# Reshaping a minibinder against a BsuPI domain protein

Our target was an intracellular proteinase inhibitor BsuPI domain-containing protein from Bacteroidota, possibly just one domain of it: MTAQFSSRLRQAETLPAIVKSTIKMKHILFSFLIFLTLTSFKRPGSATAQLTCKSESGRTLFTADIQDIDGGLERAELSIDGVKLNFHENDNSSIIFDSKTQVFTILLESKPNKDFSKHKFLKFWAIPSTFKTLVETHTQGKYQFRAKLYSTEPRKEKKELHTPVIEVECLLQYEI

We started from this 67-residue minibinder: MREFLRRLFGVEDEEEEEIFDMLMEAMEAYRRGEDPTDPFMNLPPKKRRRLMKAFLMLRRIEQAFRQ

Here is the predicted structure of the unmutated complex.
């Protein structure tokens, strides 16, 4: 609602005024960015988004449950040839999503522990030209896209420490 | 667009320039369908989250100005 920020209206209407008044443009931009960041966290309800992805061959499956649009990970699982790599709510996650700019990016990393040999990570990013909005209402989102992932190699028979970059077809959906 | 965004943000010192370069690299990689997170991987998790959100904000600004 106010999340439209009138920023589109303001930018369309206020660009000439900004040009006239700017000494210290940097401070205005920082305030504006902080304001946009703060308002992006205020939603009346929350939903768990469900991500399901599959490679063309079917050998790679990736699923995740994600709290809120820019919230935290509830769980994620990568499976390659039946061998699984799991991430949990307590792992570090960085997640951004915006359907209008066609951005969906996930970065997962295990927290340090006493056994440092168990470090794992997963990078996931949508290919923007492939992003399709199937449903988007006040209470629902459903999106289809191709994405790429790159992670710690789960298959112990592989010599490489990391997977190749793997392309997957994905469905992301939530309902409030 | 790069020079427009540089002026809009008033990038002045080396730290700001480095951050700006990381964000531009992420934006360019994303347009090509490549990994946008690579510039941020060596940062502490909290700072990574902030810069990833800054990346998203720059995408929104870019889209608004390109119409």
């Amino acid at each position: 609602m106010t999340a439209q920020f009138s920023s589109r209206l303001r930018q369309a209407e206020t660009l000439p005024a900004i040009v006239k008044s700017t000494i210290k443009m940097k401070h205005i931009l920082f305030s504006f960015l902080i304001f946009l960041t703060l308002t992006s966290f205020k939603r009346p309800g929350s939903a768990t988004a469900q991500l399901t992805c599959k490679s063309e061959s079917g050998r790679t499956l990736f699923t995740a449950d994600i709290q809120d649009i820019d919230g935290g990970l509830e769980r994620a699982e990568l499976s390659i040839d039946g061998v699984k790599l799991n991430f949990h709510e307590n792992d570090n996650s960085s997640i951004i999503f915006d359907s209008k700019t066609q951005v969906f990016t996930i970065l997962l990393e295990s927290k340090p522990n006493k056994d440092f040999s168990k470090h794992k990570f997963l990078k996931f990013w949508a290919i923007p030209s492939t992003f399709k909005t199937l449903v988007e209402t006040h209470t629902q989102g459903k999106y289809q896209f191709r994405a790429k992932l790159y992670s710690t190699e789960p298959r112990k028979e592989k010599k490489e420490l990391h997977t190749p970059v793997i392309e997957v077809e994905c469905l992301l959906q939530y309902e409030i | 667009m790069r020079e427009f965004l540089r002026r809009l943000f008033g990038v002045e010192d080396e730290e700001e320039e480095e951050i700006f370069d990381m964000l531009m690299e992420a934006m360019e990689a994303y347009r090509r369908g490549e990994d946008p997170t690579d510039p941020f991987m060596n940062l502490p998790p909290k700072k990574r989250r902030r810069l990833m959100k800054a990346f998203l904000m720059l995408r929104r600004i870019e889209q608004a100005f390109r119409q």

The site lay mostly on the target's strands, where hydrophobic I96, V103, L107 and W125 were accompanied by charged D98, E109, K123 and K148. Three parts of the binder met it: Y30 in helix 2, the loop that follows, and a long stretch of helix 3.

All the structures and binding changes here came from computation, and none was measured at the bench. Each variant was built on the best design up to that point, the parent sequence, and compared with it. Substitutions always refer to the binder.

## Helix 3 and the loop leading into it

R49Y, placed in the starting design, unfavorably shifted predicted binding. Like the arginine, the tyrosine lay against target S94, but the binder moved and its M52 lost touch with target T105. Perhaps a rigid, neutral ring suited this polar spot less than a flexible, charged chain. The starting design remained the parent sequence.

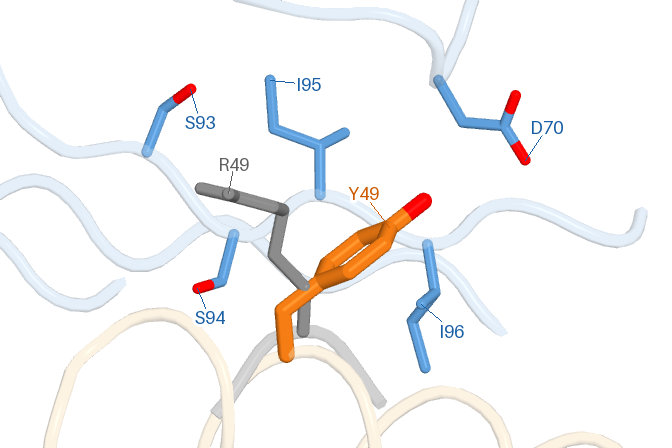
R49Y near target S93, S94 and I96, with the old side chain in gray, the new one in orange and target residues in blue. The close-ups each come from a single predicted structure, whose polar contacts are dashed; some don't hold up in repeat predictions, and the text doesn't count them.

Against the target, the E16D+D35E+R49M form was predicted to perform worse than the parent sequence. In the loop, the longer E35 preserved the salt bridge to target K123 and the packing on target W125, while M49 still rested on target S94. Binder D16, along with E12, even picked up a salt bridge to target K24. These contacts offered no clear explanation, and we kept none of the substitutions.

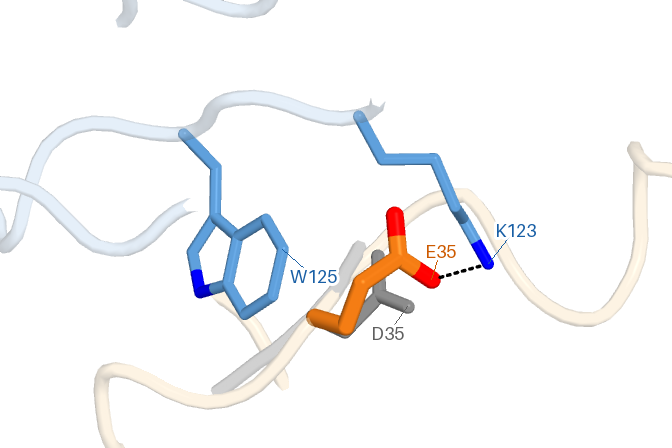
D35E beside target K123 and W125, with the old binder laid onto the new pose.

Predicted binding after L8V+M41R was better than that of the parent sequence. Position 8, in helix 1, had no lasting contact either way. In the loop, M41 had leaned on target L107 and K123, whereas R41 held on to nothing. As the binder shifted, its D38 also lost a salt bridge to target K123, and its P45 left target N92. So the gain came with contacts lost, and they could not account for it. This variant became the parent sequence.

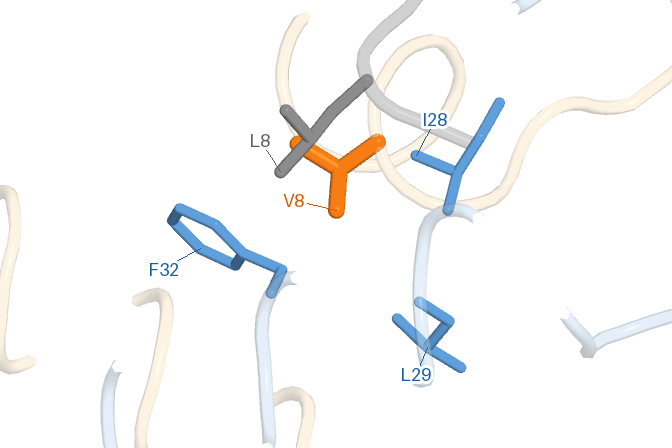
L8V with target I28, L29 and F32, the old binder laid onto the new pose.

The short version for E12D+E16D+M52I: much weaker binding was predicted. The model could no longer place the binder reliably. Neither glutamate had held a steady contact, but M52, in helix 3, had reached across target S94, I96, T105 and L107. A shorter, branched isoleucine may have fitted that surface poorly, though the three substitutions could not be separated. We dropped them all.

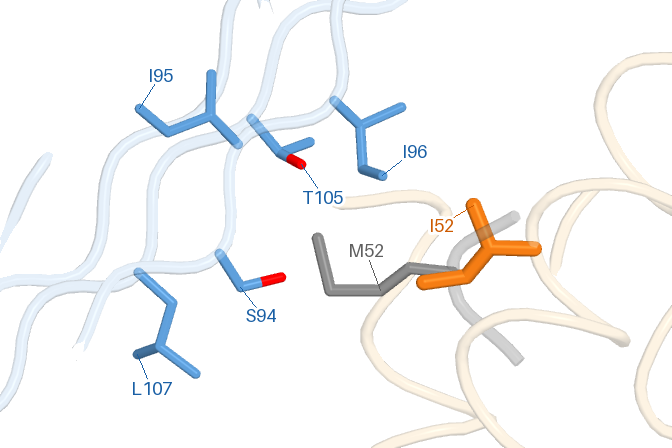
M52I among target S94, I96, T105 and L107.

Next, R60L sharply lowered predicted binding. Farther along helix 3, the arginine had formed a salt bridge with target D98 and rested on target T101. Leucine preserved the T101 contact but had no charge to offer the aspartate. With only one residue changed, the lost ion pair was the likeliest cause, and R60 stayed.

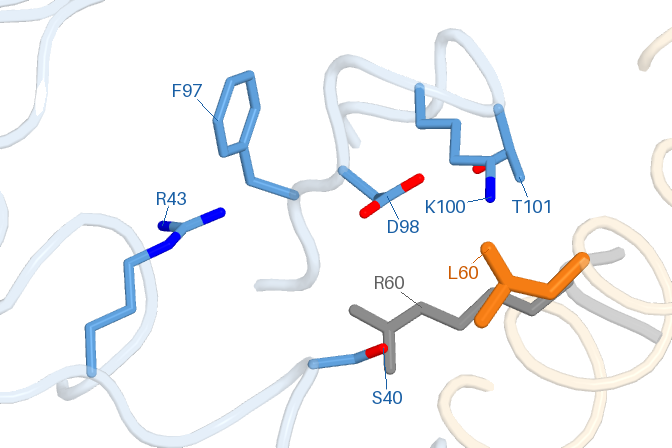
R60L near target D98, K100 and T101.

## The binder's N-terminal end and its outlying contacts

Putting F9L into the parent sequence left predicted binding about where it was. Neither side chain at this helix 1 position engaged the target consistently, although the pose shifted and binder V8 came to rest on target L29. The aromatic ring seemed dispensable, but with no gain, F9 remained.

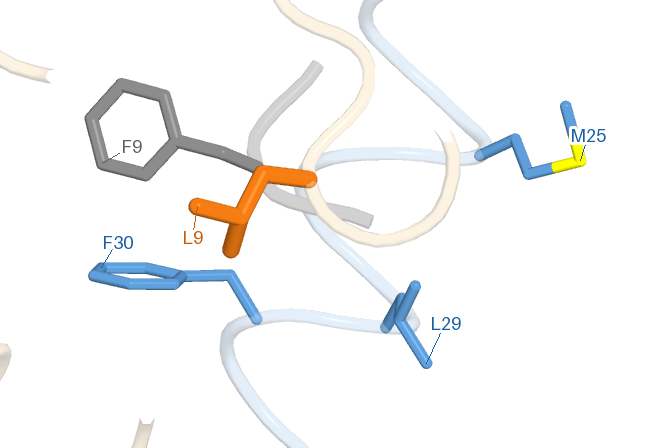
F9L with target M25, L29 and F30.

The E12Y+L56M+M57L form performed far worse than the parent sequence in the prediction. Previously unengaged positions found partners: Y12 met target K26, and L57 met target L33 and L36. Binder P36 also reached target T105, and D38 regained target K123. On helix 3, however, M56 retained target I96 and D98 but lost the leucine's contact with target V103, while M52 slipped off target T105. The new contacts may have been poor compensation for a disturbed fit on the strands. We discarded the variant.

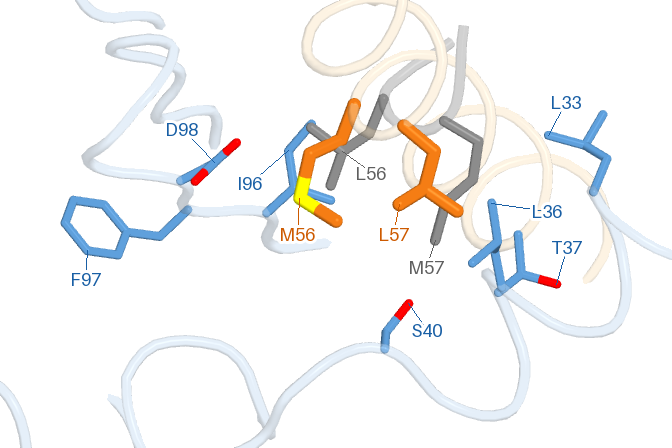
L56M+M57L near target L33, L36, I96 and D98.

Binding after E16M was computed to be far worse than that of the parent sequence. This helix 2 position made no steady target contact as either glutamate or methionine, yet the pose moved. The contacts left the penalty unexplained, and the methionine was not kept.

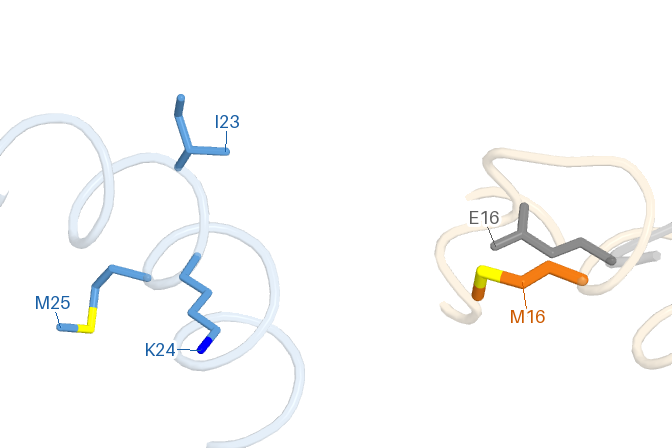
E16M with target I23, K24 and M25.

For E16N, the forecast was essentially no change in binding. Asparagine made no lasting contact either. Since it also removed the negative charge, charge loss alone could hardly explain the methionine result; the position may simply have preferred a polar side chain. The parent sequence stood.

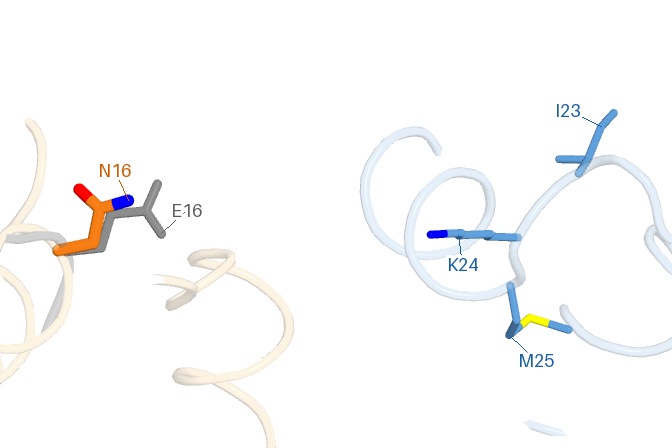
E16N with target I23, K24 and M25.

## The start of helix 3

Here P45L raised predicted binding. The proline had only grazed target E109, whereas leucine settled against target N92, L107 and E109. The binder adjusted, bringing its T37 onto target L107 and taking its M52 off target S94. A longer hydrophobic side chain plausibly covered a patch that proline could hardly reach. P45L joined L8V+M41R in the new parent sequence.

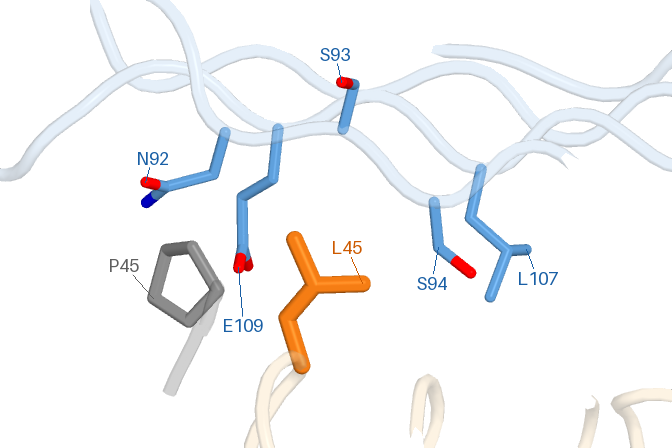
P45L against target N92, L107 and E109.

Introducing F9R+L43V+R49D shifted modelled binding unfavorably. Positions 9 and 43 had no steady partner before or after. R49 had been hydrogen bonding to the backbone of target S93; aspartate bonded to target S94 instead, still packing there, and binder K53 gained target I96. Once again, replacing R49 accompanied a decline, suggesting that its reach or positive charge mattered, though the other substitutions may have contributed. None went forward.

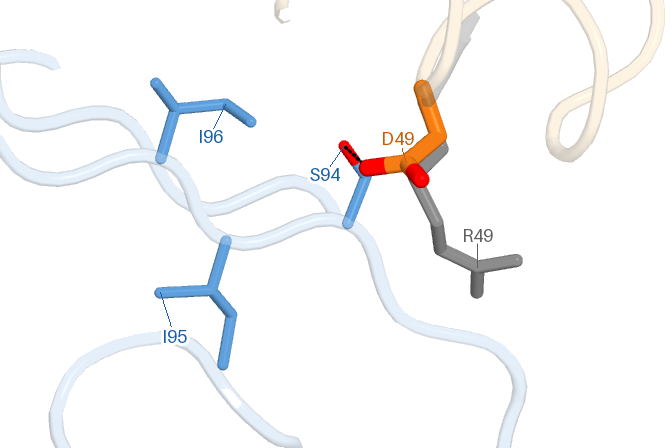
R49D beside target S94, I95 and I96, with the old binder laid onto the new pose.

## Position 30, the loop and the middle of helix 3

Against the target, R7L+Y30K+F55W was expected to do far worse than the parent sequence. No dependable arrangement of the complex emerged. R7 had been unengaged, but Y30 had packed on target V103, A126 and P128 and hydrogen bonded to the backbone of target Q102, F104 and A126. Binder F55 had covered target I96 and V103. Putting a charge at one hydrophobic contact or extra bulk at the other could each have been disruptive. We set the variant aside.

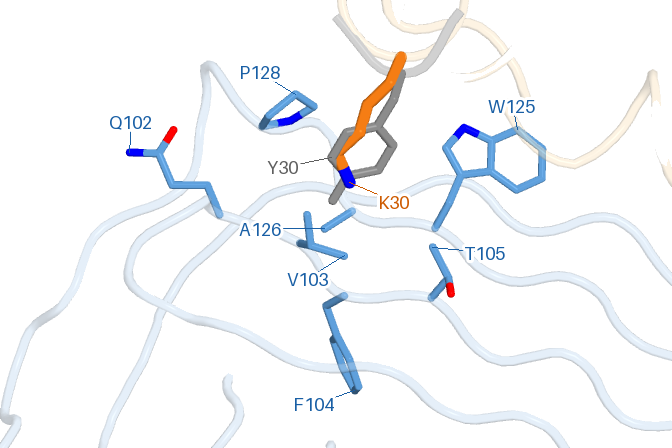
Y30K near target Q102, V103, F104, A126 and P128, with the variant laid onto the earlier design's pose.

Predicted binding with P36V fell far below that of the parent sequence. The loop proline had sat on target W125; valine left that ring and merely brushed target T105. Binder Y30 traded its hydrogen bonds for one to the backbone of target T101, while T37 gained target T105 and D38 paired with target K123. Proline packs well on aromatic rings and restrains the backbone, so it probably both gripped the tryptophan and shaped the loop. P36 stayed.

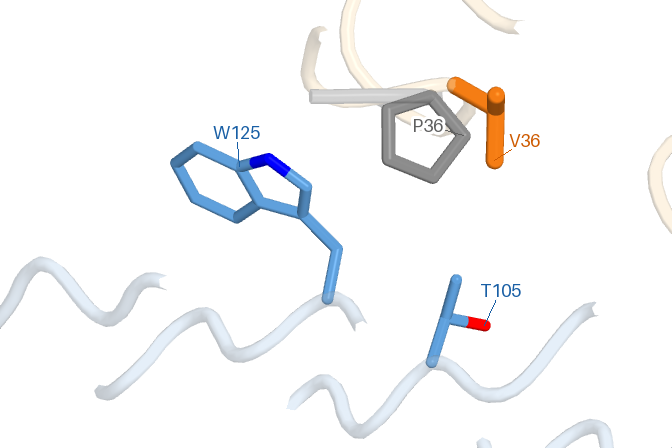
P36V beside target T105 and W125.

In brief, T37M+L45P+L56V was predicted to make little difference to binding. Restoring proline at 45 gave up the leucine's contacts, while M37 moved from the threonine's partner, target L107, to target T105 and W125. The smaller V56 released target I96 but held target D98 and V103, and binder R49 moved over to target I95 and I96. Gains and losses may have cancelled, and the parent sequence was unchanged.

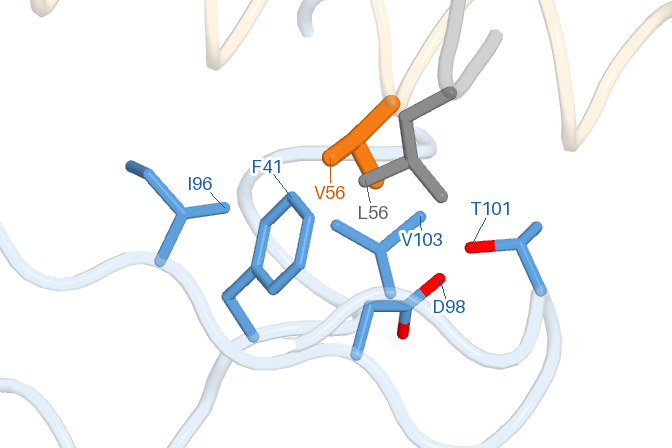
L56V near target I96, D98 and V103.

Together, E16D+Y30F+L56V increased predicted binding. Without the hydroxyl, F30 lost the tyrosine's backbone hydrogen bonds, yet its ring packed on target Q102, V103 and P128. V56 again held target D98 and V103 without I96, and D16 lacked even the glutamate's faint touch on target S21. Binder G33, E34 and R49 each lost a hydrogen bond, while P36 and T37 gained target T105 and L45 gained target S93. Better packing may have outweighed the lost bonds, but no single substitution could take the credit. All three entered the parent sequence.

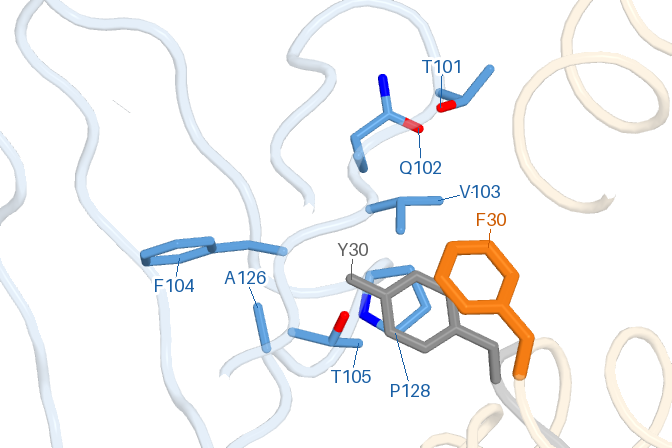
Y30F among target Q102, V103, F104, A126 and P128.

Adding E18I+N42K+A54V left computed binding roughly where it was. These positions, in helix 2, the loop and helix 3 respectively, made no sustained contact before or after, which may explain the tolerance. Binder M57 picked up target I34 without evident benefit, and we did not retain the set.

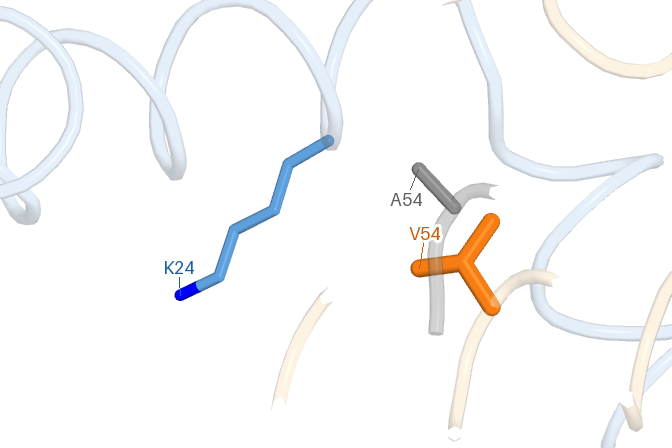
A54V with target K24.

The F30M+D35Q form was predicted to bind far less well than the parent sequence. Its position on the target became uncertain. F30 had supplied a flat ring to target Q102, V103 and P128, and D35 had paired with target K123 while resting on target W125. A flexible methionine and a neutral glutamine removed ring and charge at once, so either loss could have been responsible. Neither was kept.

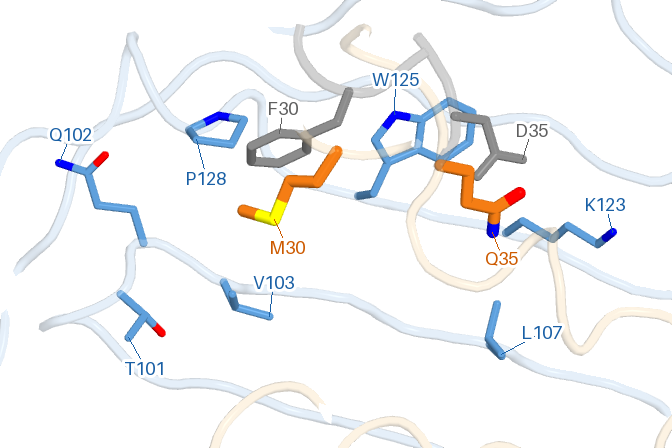
F30M+D35Q near target V103, K123, W125 and P128.

Modelled binding after F9Y was worse than that of the parent sequence. Neither ring contacted the target steadily, so the interface gave no direct explanation, although the pose shifted. Since leucine had been tolerated here, the position may have favored a nonpolar side chain. F9 was retained.

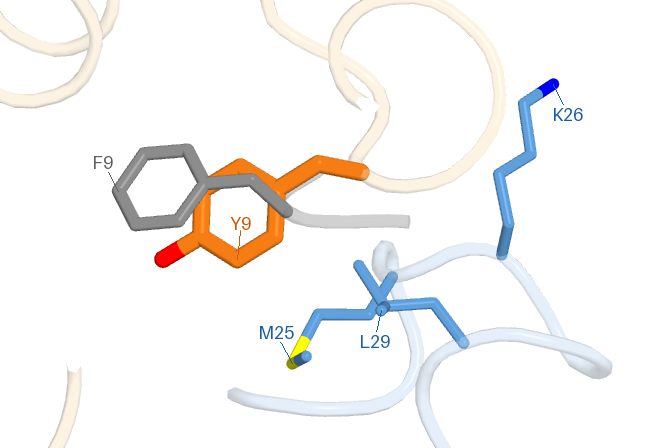
F9Y with target M25, K26 and L29, the old binder laid onto the new pose.

## The whole interface

The best design carried L8V+E16D+Y30F+M41R+P45L+L56V, with a confidently modelled interface and far better predicted binding than the start: MREFLRRVFGVEDEEDEEIFDMLMEAMEAFRRGEDPTDPFRNLPLKKRRRLMKAFVMLRRIEQAFRQ

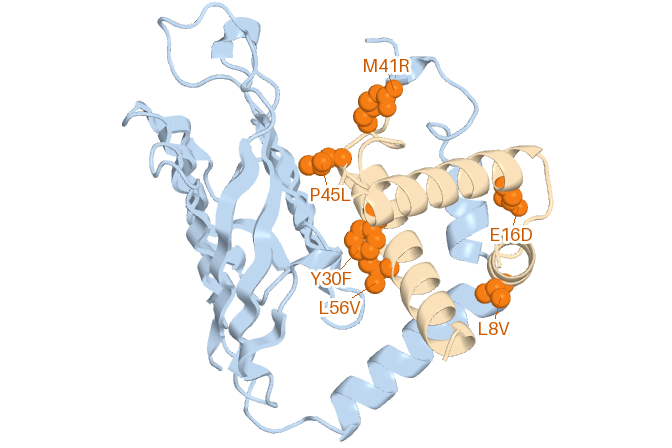
The final complex, with the target in pale blue, the binder in pale orange and side chains that differ from the start as orange spheres.

So what did this target want? The predictions favored hydrophobic coverage of its strands, flanked by matched charges. On the binder, that meant an aromatic ring at 30 against target V103 and P128, proline at 36 on target W125, and leucine at 45 against target N92 and L107. Binder M52, F55 and V56 continued that coverage over target I96 and V103. Arginine at 60 paired with target D98, and arginine at 49, lying on target S94 and I96, fared better than every replacement tried.

Single substitutions gave the clearest support for P36, L45, R49 and R60. The preferences at 30, 52, 55 and 56 rested on combined changes, as did the case for an acid at 35 facing target K123. The final model also paired binder E34 with target K148, D38 with target K123, and R48 with target E109, though those binder residues were never varied.

The predictions argued against removing the ring at 30, the proline at 36 or the charge at 60. They also disfavored methionine at 16 and tyrosine at 9, even without direct contacts there. And extra contacts with the target's N-terminal stretch, around K24 to L36, were no reliable route to better predicted binding.